The target is a glyoxalase-like domain-containing protein from Actinomycetes.

Target sequence: MTSTRLAMTTIDCADVGAESAFWAALLELEVVATDHESYAMLRGSEGPALGFGRVEGYEPPPWPNEGGTKQFHLDVAVADVAAAEARAVELGATLADPQPGETWRVLLDPAGHPFCLTDASSWG

Starting binder sequence: GEEYYEFKDEKDRKKFEKLVDEFYEAFKKAYEKSKGGGYRFTKEEVDELEDIFLQMKKLLKKANPGNKEARKALVAANFLIKWLVV

Modelled complex:
Amino acid sequence: MTSTRLAMTTIDCADVGAESAFWAALLELEVVATDHESYAMLRGSEGPALGFGRVEGYEPPPWPNEGGTKQFHLDVAVADVAAAEARAVELGATLADPQPGETWRVLLDPAGHPFCLTDASSWG
Amino acid sequence: GEEYYEFKDEKDRKKFEKLVDEFYEAFKKAYEKSKGGGYRFTKEEVDELEDIFLQMKKLLKKANPGNKEARKALVAANFLIKWLVV
């Protein structure tokens, strides 16, 4: 194992509080650092951290991504896609429209970012 | 076909290999078509890829434990289906 690893992914948003609370609840991550306005950082016991930074006038990428404006995409692996969808919506996500596939779901997080809920078994 | 997909049953290995070939044939067709109009697959193209993917996934449960190559093939297919539509 090398000492090189992906340490953090940072996500722009207009409302750091709402965005970080959503991801912390969905992924069961702890808030490690925040000023409650401009930034937040979440971590779990393993894997990279998630950072959130406030950007004034923030506009999320459009859905559907026909113009190729996606730069990064989060795939969330779950045991039961339907159950995870319901939980994510309860936490503040919305179901994206249209849905391009049947075996996974595209949702928008509170900042409007598209992300996928995927069956964990699809990752081998 | 490649022989590094390790299954207990030779028929299952050959079927998995054929599914991988079928997946890439369908993917290439959709990809070449999409280059003229952008990065999007049609719903029908995604449905076709998903059907093949699900057959690969179901068959993978019969692979020898620790068969890394079959799992890599499944993960790659999962990525390719989503690449141009999410």
């Amino acid at each position: 194992m090398t000492s090189t690893r992906l340490a953090m992914t940072t996500i722009d948003c207009a409302d750091v509080g709402a965005e970080s609370a959503f991801w912390a609840a969905l992924l069961e991550l702890e808030v490690v650092a925040t000023d409650h306005e401009s930034y937040a950082m979440l971590r779990g016991s393993e894997g990279p951290a998630l950072g959130f930074g406030r950007v004034e006038g923030y506009e999320p990428p459009p859905w559907p991504n026909e113009g190729g404006t996606k730069q990064f995409h989060l795939d969330v692996a779950v045991a039961d896609v339907a159950a995870a969808e319901a939980r994510a919506v309860e936490l503040g996500a919305t179901l994206a429209d249209p849905q391009p596939g049947e075996t996974w779901r595209v949702l928008l997080d509170p900042a409007g970012h598209p992300f996928c809920l995927t069956d964990a078994s699809s990752w081998g | 076909g490649e022989e590094y997909y390790e299954f207990k049953d030779e028929k299952d290995r050959k079927k998995f290999e054929k599914l991988v070939d079928e997946f890439y044939e369908a993917f290439k067709k959709a990809y070449e078509k999409s280059k003229g109009g952008g990065y999007r697959f049609t719903k029908e193209e995604v449905d076709e890829l998903e059907d093949i993917f699900l057959q690969m996934k179901k068959l993978l449960k019969k692979a020898n434990p620790g068969n890394k190559e079959a799992r890599k093939a499944l993960v790659a297919a999962n990525f390719l289906i989503k690449w141009l539509v999410v």

Every structure and binding effect described here comes from computed models of the complex, not from measurement.

The L74F/V75I/V86D mutant is predicted to be severely detrimental to binding. It has no reliable pose, so only the old contacts can be read. Binder V75 rests on target W123, L74 grazes the target's C-terminal end, and V86 sits among target W63, H73, W104 and C116. A carboxylate plausibly suits that largely aromatic pocket poorly, though the two bulkier helix residues may share the blame.

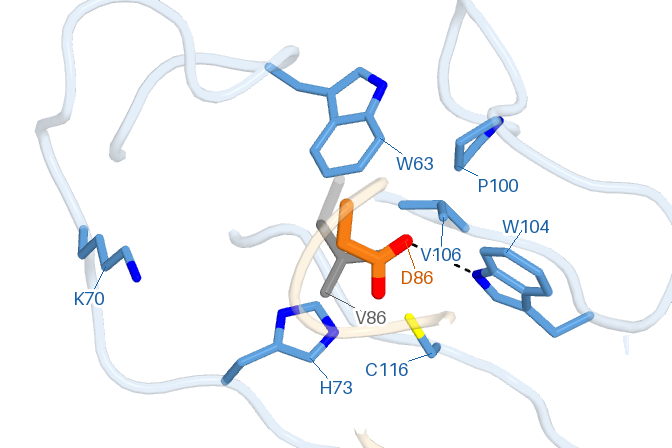
V86D beside target W63, H73, W104 and C116, with the old side chain in gray, the new one in orange and target residues in blue. Only one of the repeated predictions is pictured each time, with dashes for its possible hydrogen bonds; the text goes by what most predictions agree on, which may be fewer bonds.

Against the target, K57F/K82L/V85S is predicted to perform far worse than the running best, still the starting design. Again the model cannot place the binder with confidence. The substitutions remove the charges that pair binder K57 with target D119 and binder K82 with target D75, along with the valine lying against target P100 and W104. Any of these losses could matter.

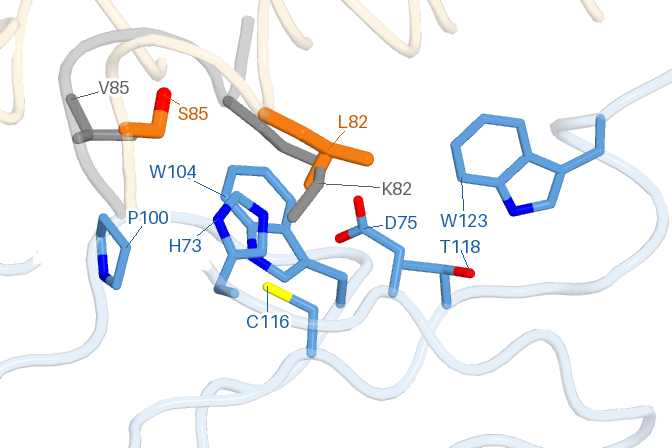
K82L and V85S, with target D75, P100 and W104.

For R71K/V75A/K82R, the predicted strength of binding grows, and this mutant becomes the running best. All three positions lie in the binder's third helix. K71 and A75 keep their predecessors' contacts with target G124 and W123, respectively. R82 retains the salt bridge to target D75 and the packing on W104, and also reaches W123, while binder E50 slips off W104. Arginine's flat, charged tip suits a site that combines an acid with aromatic rings, but its contribution is not isolated.

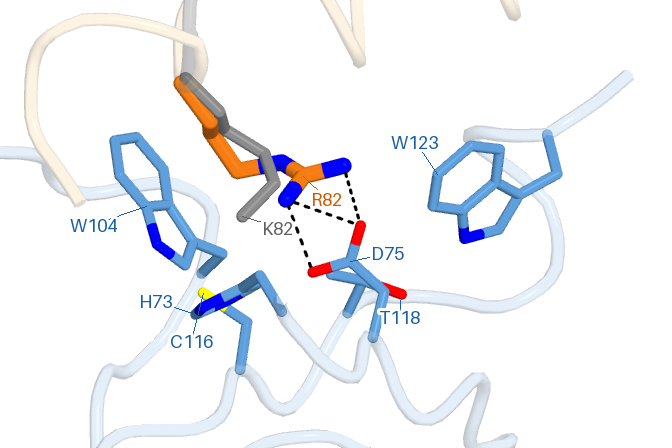
K82R among target D75, W104, T118 and W123.

With D47K/N67S, the binder is expected to grip the target better, and both substitutions are carried forward. Binder D47, in the second helix, sits close to the like-charged target E102. The lysine only brushes that glutamate, so relief of repulsion is a likelier explanation than a new ion pair. Loop position 67 has no lasting target contact in either form. Elsewhere, binder V86 gains contact with target K70, and binder K43 gives up its contact with P100 and its salt bridge to E102.

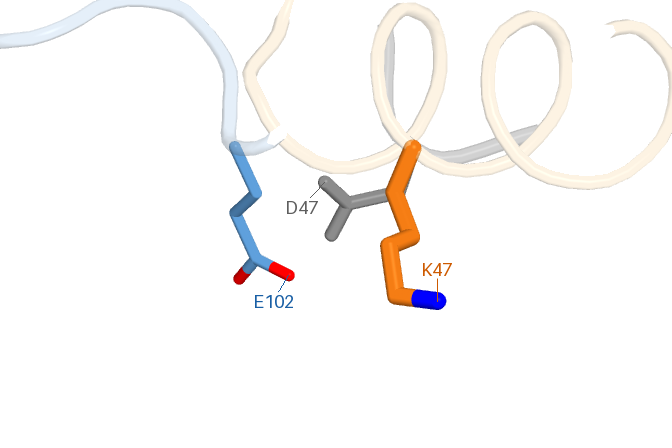
D47K next to target E102.

Between F53Y/R82G and the running best, the predicted advantage goes to the running best by a wide margin. Binder Y53 adds a hydrogen bond to target S122 and packing on T103, but neighbouring K57 loses its hold on target S121 and S122. Glycine at 82 abandons the D75 salt bridge and nearly all of the arginine's packing on target W104, T118 and W123. That emptied site probably outweighs anything the tyrosine offers.

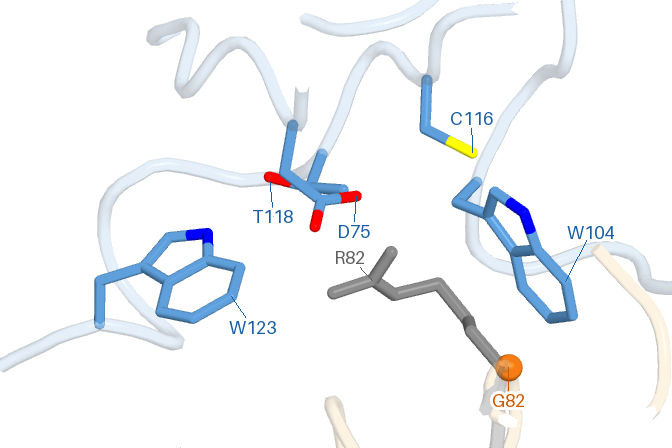
R82G, with target D75, W104, T118 and W123.

E50D/V86A on the binder brings predicted binding down relative to the running best. Binder E50 lies along the target loop from G101 to T103, hydrogen bonding to the backbone of E102 and T103 and to the T103 side chain. Aspartate, one carbon shorter, keeps only its packing and side-chain bond with T103. Binder A86 merely skims the pocket that valine fills. Both side chains appear too short for their sites.

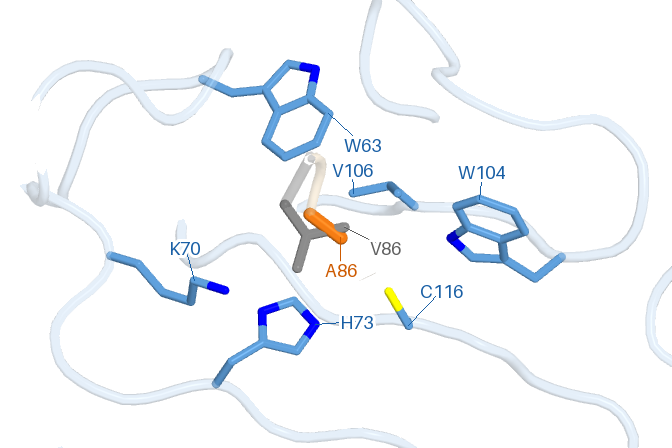
V86A in the pocket formed by target W63, K70, H73, W104, V106 and C116.

The verdict on E45D/F53H/L74V/I81M is a predicted benefit, and it takes over as the running best. Binder H53 rests on target S122 as phenylalanine did, and V74 touches G124 as well as S122. M81 has less contact with target W104 than isoleucine had, and position 45 stays clear of the target.

Other binder residues shift too: R40 packs against target E66, K43 hydrogen bonds to the Q99 backbone, and E50 returns to W104. Meanwhile K57 loses its salt bridge to target D119, R82 leaves W123 and V86 leaves K70. Smaller residues at 53 and 74 may let the helices settle better against the target's C-terminal end, but no single substitution can take the credit.

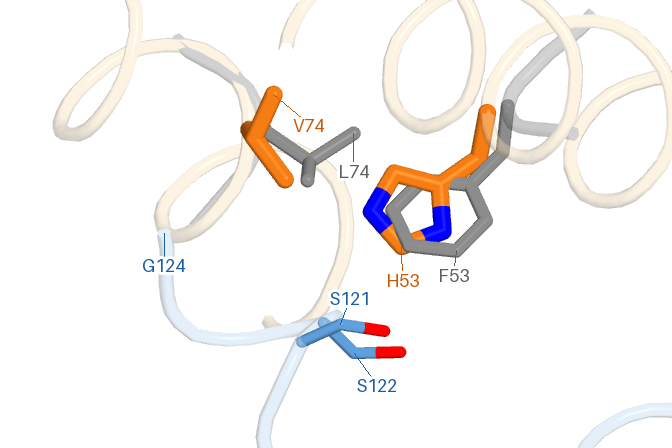
L74V and F53H facing target S121, S122 and G124.

R40K/H53A/K57R/N78M is predicted to perform far worse against the target than the running best. Binder K40 drops the arginine's hydrogen bond to the target N65 backbone and its packing on E66. A53 no longer reaches target S122, R57 loses the hydrogen bond to S121, and M78 keeps S122 but lets go of W123. Binder L60 and V74 also part from target G124. The damage seems spread across the interface, with much of it around the target's last few residues.

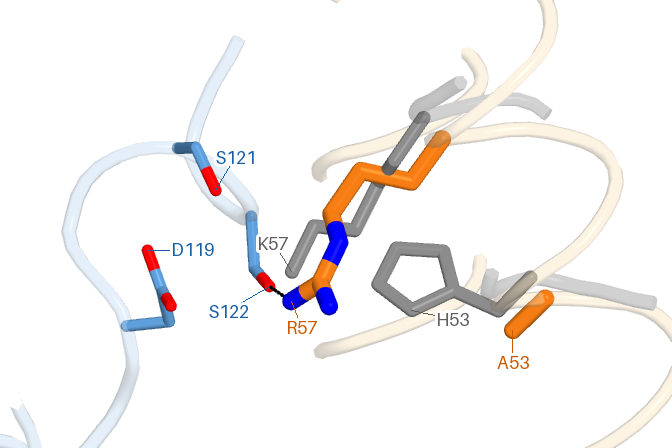
K57R and H53A near target D119, S121 and S122.

For K43E/R82Y, computed binding strength shrinks sharply. Binder E43 loses the lysine's hydrogen bond to the target Q99 backbone and adds negative charge near the loop carrying target E102. Y82 fits its site, packing on target D75, W104, C116 and T118, but offers D75 a neutral hydrogen bond in place of a salt bridge. Good packing apparently cannot make up for removing two positive charges from this acidic region.

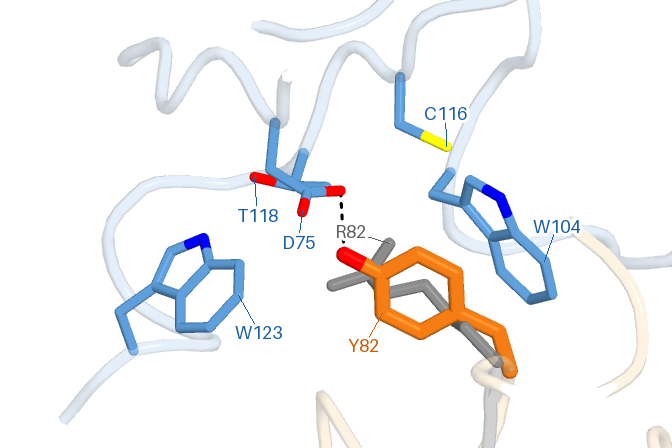
R82Y among target D75, W104, C116 and T118.

With K43V/V46A/E50D, the modelled grip on the target is much worse. Binder V43 exchanges the Q99 hydrogen bond for contact with target P100, and A46 is too small to reach W104. This time D50 keeps the hydrogen bonds to target E102 and T103, yet lacks the glutamate's packing on G101 and W104. Binder L54 also leaves T103, and binder D51 comes close to the like-charged E102. The result suggests that hydrogen bonds alone do not secure this loop.

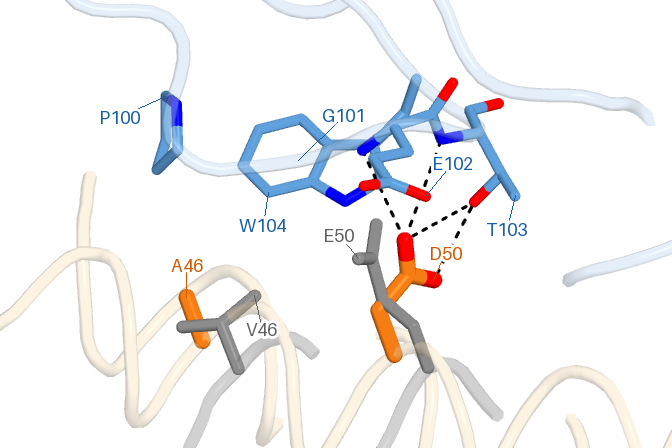
E50D and V46A along target P100 to W104.

Comparing V46L/L54H/K71Y with the running best, the prediction strongly favors the running best. Binder L46 keeps target W104 and adds P100, and Y71 rests on target G124 as lysine did. H54, however, loses the leucine's packing on target T103, and binder R40 comes off E66. These modest changes do not fully explain so large a drop.

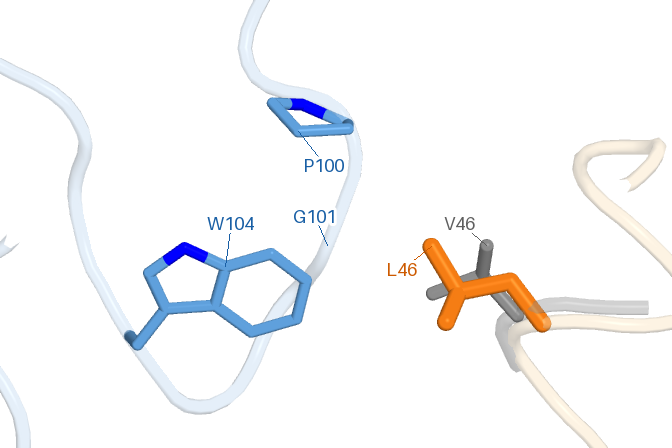
V46L beside target P100, G101 and W104.

H53F/V74L/M81S on the binder sends predicted binding far below the running best. Positions 53 and 74 revert to their starting residues. Both still touch target S122, but L74 misses G124, and S81 makes no lasting contact. Binder V46 and E50 lose target W104, and R40 loses E66. Binder K57 regains its salt bridge to target D119, which is evidently not enough to compensate. The outcome fits a preference for histidine and valine here, although the serine confounds the comparison.

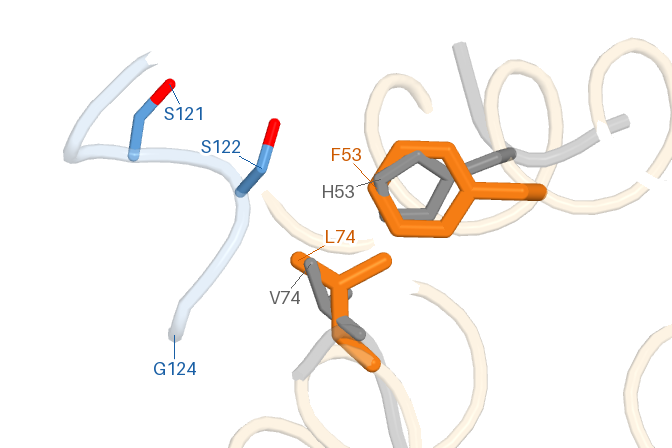
V74L and H53F, with target S121, S122 and G124.

K43N/K57N/R82T is judged highly detrimental to predicted binding. Three long, basic binder side chains become short and neutral. N43 loses the bond to target Q99, and N57 holds S121 but no longer S122. T82 still touches target W104 while giving up T118 and the D75 salt bridge. Binder H53 picks up a hydrogen bond to the S122 backbone, but the loss of reach and charge probably dominates.

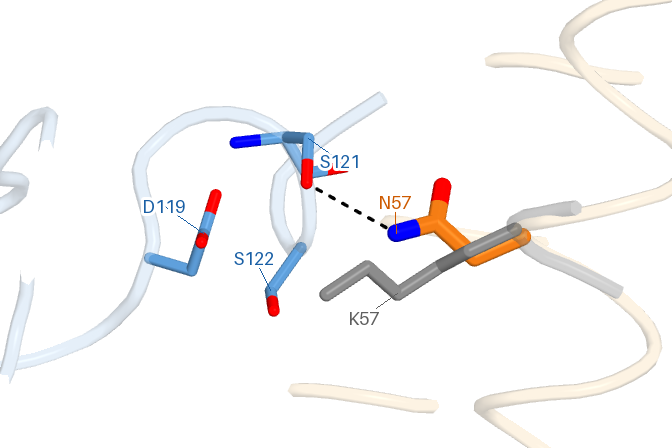
K57N near target D119, S121 and S122.

Against the target, L54M/V85I is expected to perform worse than the running best, though both substitutions are conservative. Binder M54 packs on target T103 as leucine does. I85 keeps target P100 but loses W104, as does its neighbour V86, while binder M81 gains that contact and R40 loses E66. One reading is that the extra methyl group unseats the binder's tail from the tryptophan, though the methionine may also contribute.

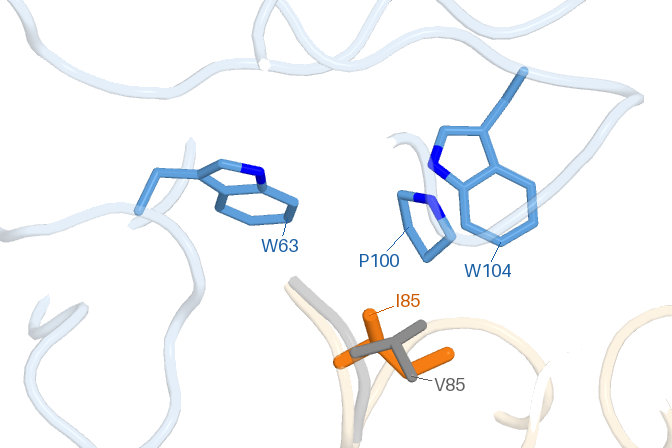
V85I, with target W63, P100 and W104.

For E50Q/L54Q/R82Y, predicted binding strength falls steeply, and no trustworthy pose emerges. Glutamine matches the length of binder E50 but lacks its charge, which probably weakens hydrogen bonding to the backbone of the target loop. Q54 puts a polar group where leucine meets target T103, and Y82 again removes the charge facing target D75. These explanations rest on the old contacts alone.

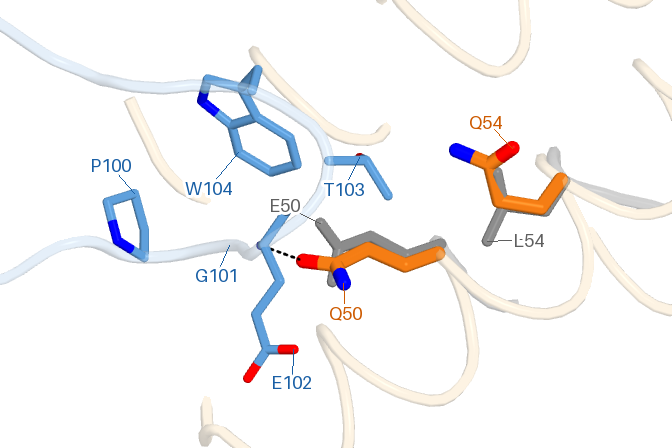
E50Q and L54Q beside the target loop from P100 to W104.

With V46N/E50Q/V74L/R82Y, the binder is predicted to grip far worse, also without a dependable pose. Binder N46 replaces a nonpolar contact on target W104 with an amide, and L74 restores the larger residue beside target S122. This mutant shares E50Q and R82Y with the previous one, which casts suspicion on that pair without separating their effects.

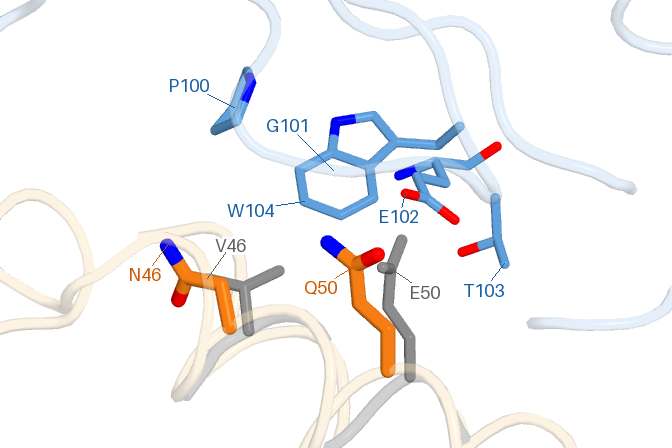
E50Q and V46N near target P100 to W104, with the mutant overlaid on the earlier design's pose.

Between E50Y/R82H and the running best, the computed advantage lies heavily with the running best. Binder Y50 lies against target E102 and T103 but makes none of the glutamate's hydrogen bonds. H82 touches target W104 and C116 without pairing with D75. Binder R40, K43 and V46 also lose contacts with target E66, Q99 and W104, respectively. Rings can occupy both sites, but they seem unable to replace the charged groups.

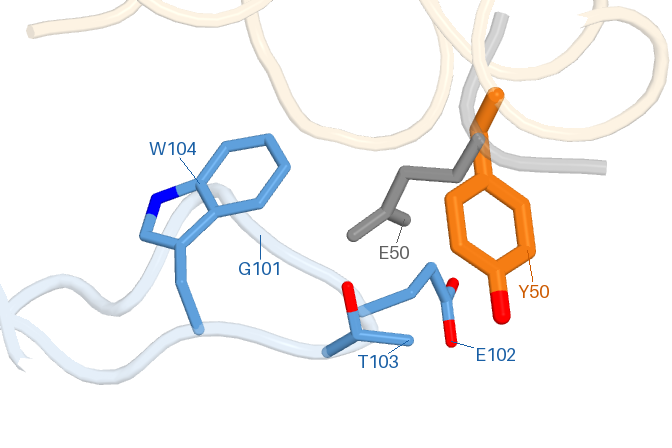
E50Y against target G101, E102, T103 and W104.

The best design overall is the E45D/F53H/L74V/I81M mutant, which also inherits R71K/V75A/K82R and D47K/N67S. Its modelled interface is confident, and it is predicted to bind far better than the starting design.

Final binder sequence: GEEYYEFKDEKDRKKFEKLVDEFYEAFKKAYEKSKGGGYRFTKEDVKELEDIHLQMKKLLKKANPGSKEAKKAVAAANFLMRWLVV

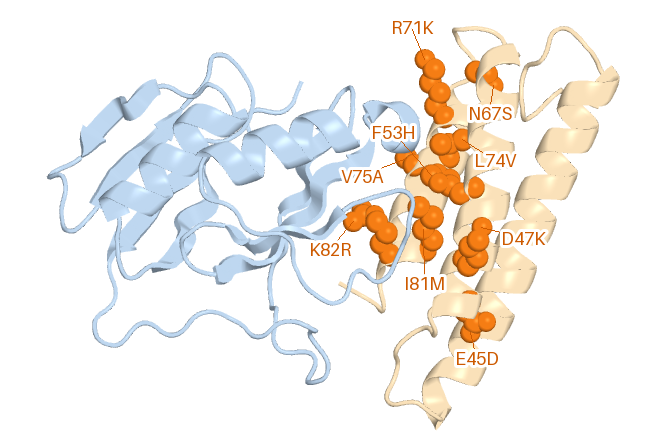
The whole final complex, with the target in pale blue, the binder in pale orange and side chains that differ from the start as orange spheres.

The predictions favor a binder that surrounds target W104 and anchors itself on either side. At binder position 82 they favor a long cation, with arginine in the best design, to pair with target D75 and lie against W104 and T118. At position 50 they favor glutamate, which both packs along the target loop and hydrogen bonds to E102 and T103. Every mutant with a neutral residue at 82, or anything else at 50, is predicted to bind worse, though each carries other substitutions too.

Nonpolar binder residues complete this core: valines at 46 and 85 on target W104, V86 in the pocket by W63, H73 and C116, and L54 on T103. Around it, the models favor R40 at target N65, K43 at Q99, and lysine over aspartate at 47 near E102. The target's C-terminal residues, S121 to G124, are best met by binder K57 and N78 together with the compact H53, V74 and A75.

The changes to avoid, on these predictions, are new acids near target E102 or in the V86 pocket, shorter or polar replacements for the nonpolar core, and extra bulk at binder 53, 74 or 85. Because all substitutions are tested in combination, these preferences are firmer for groups of residues than for any one position.